The binder covers a largely helical surface near the C-terminus of the UPF0122 protein NCTC12020_00772 from Veillonella. This surface is rich in leucine and methionine, with polar and charged residues among them.

Target sequence: MEERVLISLLLDFYGALLTERQKQCLVLHHEDDMSLGEIAEQLGVSRQAIYDNIERARQLLEMYESKLHLVAQYEQRESLVAAMRKELAHLQSRMKDAEFQTSTNTLYQLVAQMEG

Starting design, an 88-residue minibinder: SDDDDPNSPEDKEIRALIAEIIAILEEIVALLKKLGQTRAAADFQALANEVKKIAKSKASARKIFGRLLRVIRRYLRVRLAQLRAAAQ

The two are predicted to dock like this:
Amino acid sequence: MEERVLISLLLDFYGALLTERQKQCLVLHHEDDMSLGEIAEQLGVSRQAIYDNIERARQLLEMYESKLHLVAQYEQRESLVAAMRKELAHLQSRMKDAEFQTSTNTLYQLVAQMEG
Amino acid sequence: SDDDDPNSPEDKEIRALIAEIIAILEEIVALLKKLGQTRAAADFQALANEVKKIAKSKASARKIFGRLLRVIRRYLRVRLAQLRAAAQ
């Protein structure tokens, strides 16, 4: 998994547990692609202060995931749901019996609920 | 063709797969109710009802669902392990 995607997921699950400044620096750097120098200039602080906030935030996010595994659980679920969706799409293109079309449509709705 | 032979080794394997899926779903539903998750329990019960409809269909129809059923079993095994841990 790409680091940018991983950081986004970690922020989605654990971002509320960071300080506002830690979250802001991490979002600006990893989601908005700003350099440490650009963030430092925008926020009026040293480049070292931005680096320290980002590293602390990363360490905290890694610690939370090591205890709670919310990102790992989310990814395992999404991978299996995606596989179910692919098989359902194949079945929909092959089904001609109205009873099986109804069952396939019901399964499709149940899988969609699992994505949410 | 022979796709409708309910005594074929292939169809016997699919029916065993279906039986396993139904057993896992029954345990998932029971654990979700124990955890107070009534809406989720209803969703998994609806899935069990659809799998039971496939079980009652022709062998040729069960064969068509075979790949989907294998993915469903893998997903359900993961969900069951997670729910067993949460319910301890």

The binder's third helix lies along the target from Gln76 to Phe100, and its second helix meets the stretch around target Leu107 and Leu110. All structures and effects on binding described here are computed predictions, not laboratory measurements. Each variant makes one change to the parent sequence, meaning the best design so far, and is compared with it.

Q82N shortens Gln82, on the binder's third helix, which only grazes target Gln73. Per the model, the change probably does not alter affinity. Asparagine makes the same faint contact, suggesting that the length of this amide side chain matters little here. The parent sequence keeps Gln82.

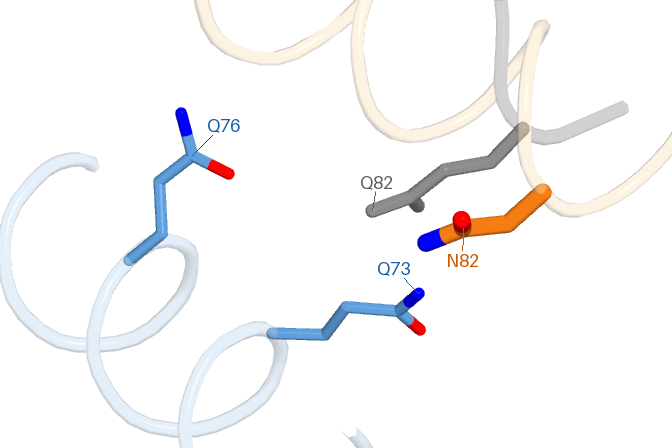
Q82N is shown with the old side chain in gray, the new one in orange, and target Gln73 and Gln76 in blue. Dashes in these pictures mark polar contacts in a single prediction; the text follows the consensus of the predictions, so the two can differ.

F65V replaces Phe65, also on the third helix, whose ring rests against target Leu91 and Phe100. The binder bearing F65V is predicted to engage the target far less tightly than the parent sequence does. The model cannot place this variant reliably, so its contacts are unknown. A short, branched valine probably cannot fill the hydrophobic space that the ring occupies, and Phe65 stays.

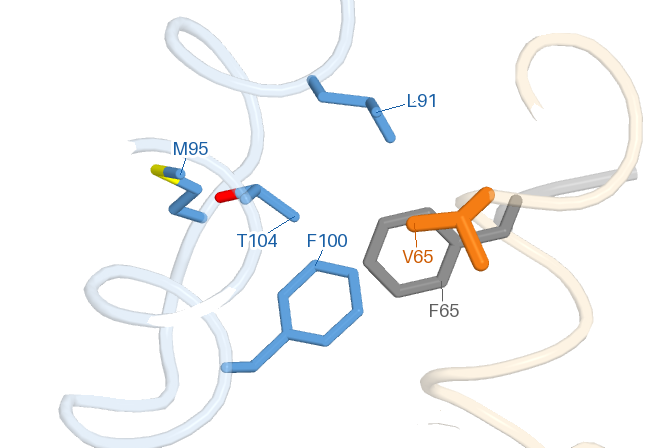
F65V is shown with target Leu91, Met95, Phe100 and Thr104.

On the binder's second helix, D43T replaces an aspartate that makes only glancing contact with target Leu110 and Gln113. The computed effect on binding is strongly favorable. Thr43 lies against Gln113 and forms a hydrogen bond with it. Elsewhere, binder Tyr75 and Gln82 gain contacts with target Arg77, the latter a hydrogen bond, and Gln82 settles against target Gln73, while binder Leu47 leaves Leu110. Threonine plausibly helps by removing a charge beside a hydrophobic surface while still offering a polar partner to the glutamine. D43T is carried forward.

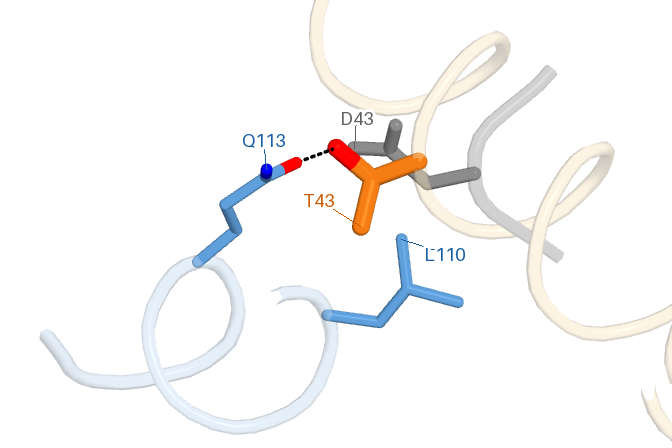
D43T is shown with target Leu110 and Gln113.

R74Y puts an aromatic ring in place of Arg74, which reaches from the binder's third helix across target Leu80. According to the model, this probably lowers affinity. Tyrosine still touches Leu80, so the contacts do not explain the loss, though the missing charge or flexibility may. Arg74 is retained.

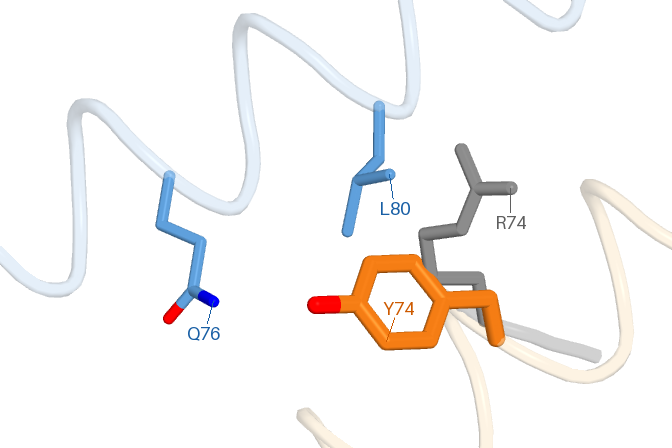
R74Y is shown with target Gln76 and Leu80.

F65M changes binder Phe65, which in the current parent sequence touches target Leu91, Phe100 and Thr104. The methionine variant is expected to bind less tightly. Met65 keeps only the contact with Phe100. Binder Ala61 and Gln82 also lose contacts, although binder Glu50 gains a hydrogen bond to target Ser103. Taken with the valine result, this suggests that the site needs the breadth of a ring as well as hydrophobicity. Phe65 remains.

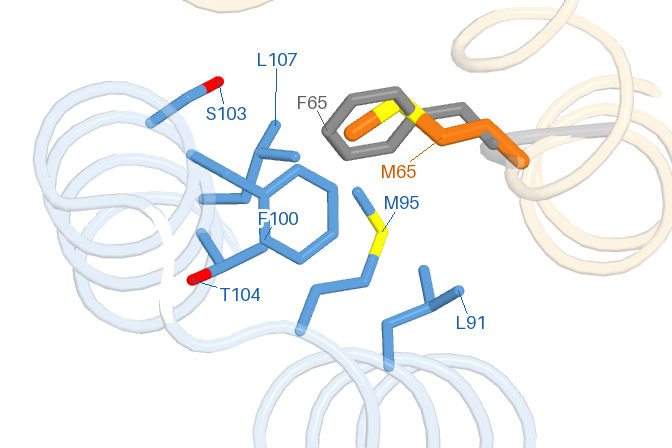
F65M is shown among target residues including Leu91, Phe100 and Thr104.

A61Q gives a longer, polar side chain to binder Ala61, which sits on the third helix against target Phe100. The predicted effect is neutral for binding. Gln61 finds no stable partner on the target, and binder Leu47 loses touch with target Met114. The alanine's contact seems to contribute little, and the parent sequence is unchanged.

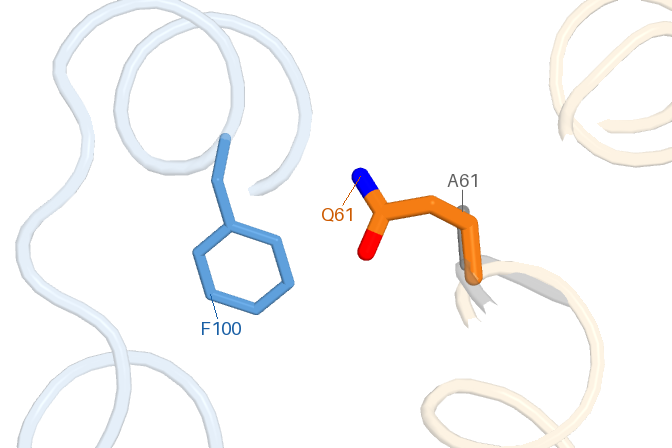
A61Q is shown with target Phe100.

V71I adds a carbon to binder Val71, which faces target Ala83 and Met84 from the middle of the third helix. Per the model, V71I probably boosts affinity. Isoleucine keeps both partners and also reaches target Leu80. A somewhat larger aliphatic side chain likely fills this nonpolar patch more completely. The change joins D43T in the parent sequence.

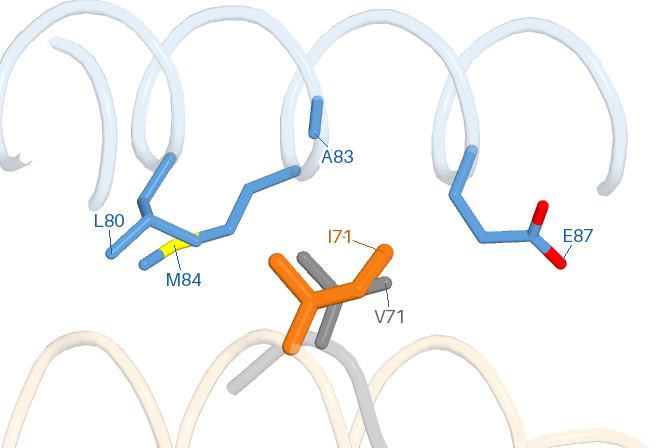
V71I is shown with target Leu80, Ala83, Met84 and Glu87.

Two turns along the same helix, V78L replaces a valine that lies against target Gln76 and Arg77. The binder bearing V78L is predicted to engage the target more tightly than the parent sequence does. Leu78 has the same partners, and binder Gln82 loses its hydrogen bond to Arg77, so the contacts alone do not account for the gain. Leucine may cover the nonpolar stems of these polar side chains better, and it generally suits a helix better than valine. V78L is also carried forward.

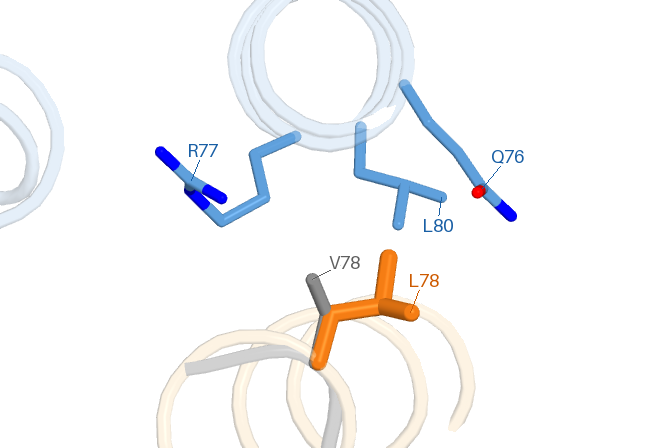
V78L is shown with target Gln76, Arg77 and Leu80.

I64A trims binder Ile64, a third-helix residue touching target Phe100, to a methyl group. The modelled effect on binding is neutral. Ala64 contacts target Met95, in a loop, instead of Phe100. The exchange may offset the lost bulk, or the position may simply contribute little. Ile64 stays.

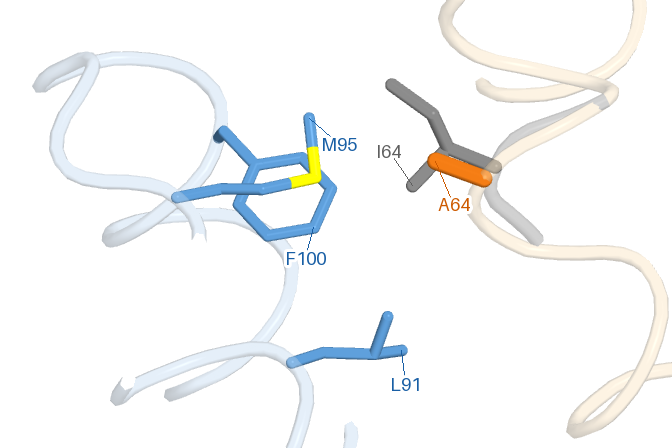
I64A is shown with target Leu91, Met95 and Phe100.

F44I replaces Phe44, on the binder's second helix, which leans on target Met114. The model indicates that the change probably lowers affinity sharply. Isoleucine still touches Met114, so no lost partner explains the drop. The ring may fill space or brace the binder's helices in a way that a smaller, branched side chain cannot. Phe44 is kept.

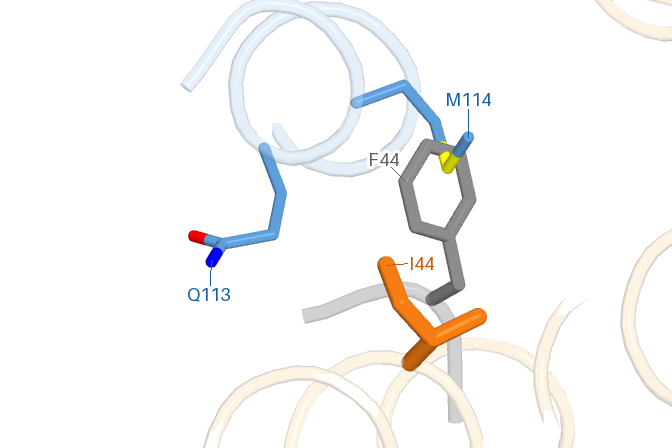
F44I is shown with target Gln113 and Met114, with the old binder laid onto the new pose.

A46F places a ring at binder Ala46, which meets target Leu110 from the second helix. This variant is expected to bind about as tightly as the parent sequence. Phe46 likewise touches only Leu110, while binder Ala61 gains contact with target Phe100 and binder Phe65 trades Phe100 for target Met95. There appears to be room for the ring but no pocket to reward it, and the change is not kept.

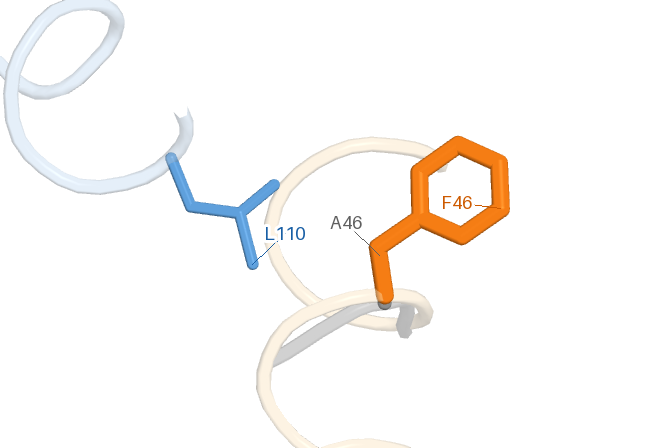
A46F is shown with target Leu110.

I64V removes one carbon from binder Ile64, the neighbor of target Phe100. The computed effect is neutral. Val64 holds on to Phe100 and also meets target Met95. Since alanine, valine and isoleucine fare alike, size within this range seems unimportant here. The parent sequence keeps isoleucine.

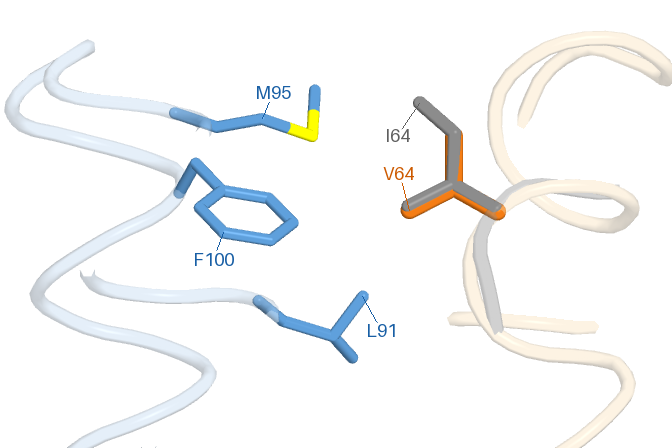
I64V is shown with target Leu91, Met95 and Phe100.

Y75W enlarges binder Tyr75, which projects from the third helix among target Arg77, Leu80, Val81, Met84 and Met114. Per the model, Y75W probably causes a large loss of affinity. Tryptophan keeps these partners except Arg77, but contacts shift elsewhere: binder Ile71 leaves Leu80, binder Ala61 replaces Ile64 against target Phe100, and binder Thr43 and Leu47 meet Met114. The larger ring probably fits this enclosed site poorly and disturbs the seating of both helices. Tyr75 remains.

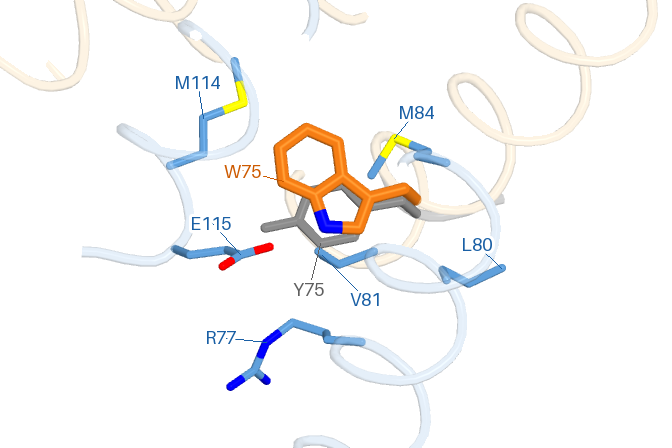
Y75W is shown among target residues including Arg77, Leu80, Val81, Met84 and Met114.

I71L moves the branch point of binder Ile71, which touches target Leu80, Ala83 and Met84. The binder bearing I71L is predicted to hold the target about as tightly as the parent sequence does. Leucine keeps Ala83 and Met84 but not Leu80. The earlier gain over valine therefore probably owes more to hydrophobic volume than to that particular contact. Ile71 is retained.

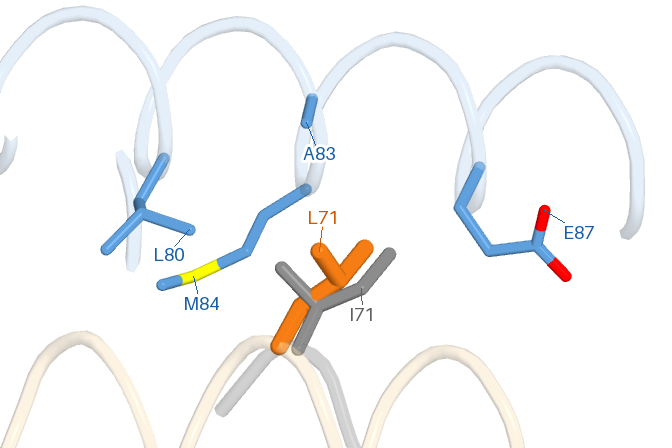
I71L is shown with target Leu80, Ala83, Met84 and Glu87.

T43F replaces binder Thr43, which rests on target Gln113 and hydrogen-bonds to it. The predicted effect is unfavorable for binding. Phe43 spreads over target Leu110, Gln113 and Met114, but the hydrogen bond is gone. Binder Ala46 also parts from Leu110, and binder Phe65 from target Phe100 and Thr104, although binder Leu47 and Ala61 gain contacts. Wider local contact apparently does not repay the lost bond and the disturbance elsewhere, so Thr43 stays.

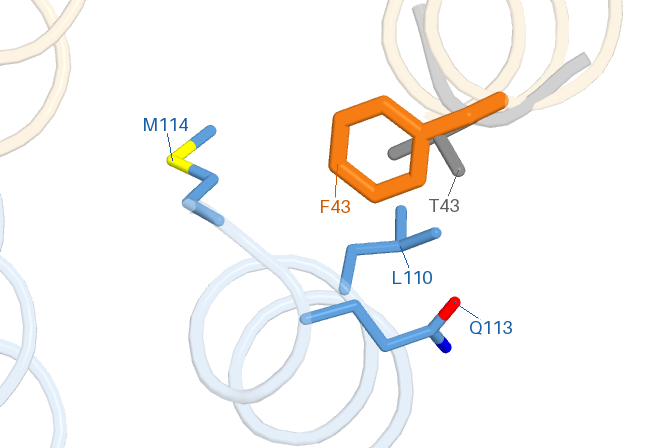
T43F is shown with target Leu110, Gln113 and Met114.

I72Y substitutes tyrosine for binder Ile72, a third-helix residue lying against target Met84. By the model's estimate, affinity probably falls steeply. Tyr72 keeps Met84 and extends to target Leu107 and Val111. Binder Glu50 and Ala61 gain contacts, but binder Phe65 loses target Thr104 and binder Ile71 loses target Leu80. The ring may act as a wedge, and it may bury its hydroxyl among nonpolar groups. Ile72 is kept.

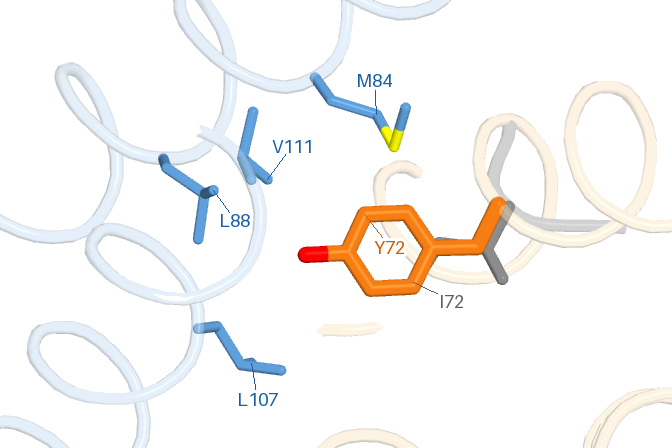
I72Y is shown with target Met84, Leu88, Leu107 and Val111.

R74K exchanges binder Arg74, which lies across target Leu80, for another basic residue. The lysine variant is expected to engage the target about as tightly as the parent sequence, which stays as it is. Lys74 preserves the contact with Leu80. Set beside the tyrosine result, this suggests that a long, flexible, positively charged side chain suits the position.

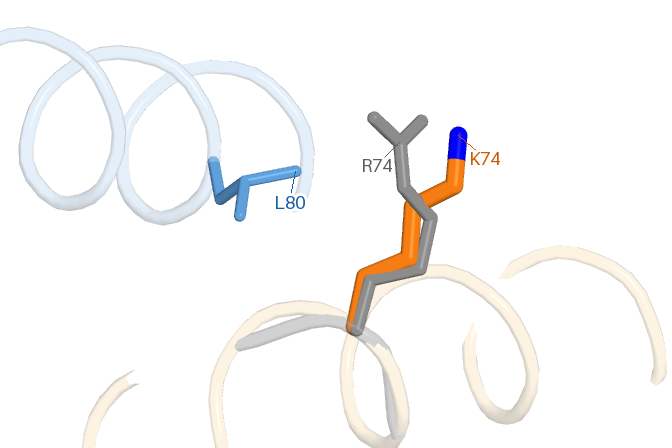
R74K is shown with target Leu80.

The best design overall carries D43T, V71I and V78L. It is predicted to bind far better than the starting design, and its interface is modelled with confidence.

Final sequence: SDDDDPNSPEDKEIRALIAEIIAILEEIVALLKKLGQTRAAATFQALANEVKKIAKSKASARKIFGRLLRIIRRYLRLRLAQLRAAAQ

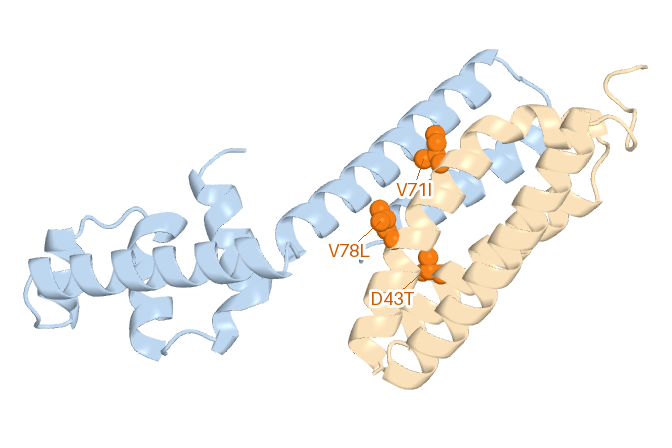
The final complex is shown with the target in pale blue, the binder in pale orange, and the side chains that differ from the start as orange spheres.

Against this target, the predictions favor a closely fitted hydrophobic face on the binder's third helix. Binder Phe65 supplies a broad ring against target Leu91 and Phe100, while binder Ile72 and Tyr75 gather around target Met84. Isoleucine or leucine is preferred at binder position 71, and leucine at 78. Binder Leu68 and the salt bridge from binder Arg67 to target Glu87 complete this face, although no variant tests them. On the second helix, the predictions favor Phe44 against target Met114 and, at position 43, a small uncharged residue able to hydrogen-bond to target Gln113.

Binder position 74 accepts arginine or lysine, and positions 46, 61, 64 and 82 tolerate the changes tried without predicted benefit. The model disfavors giving up the rings at 44 and 65, placing aspartate at 43, introducing aromatic side chains at 43, 72 or 74, and enlarging Tyr75 to tryptophan. Where added bulk is predicted to help on this surface, it comes in small aliphatic steps.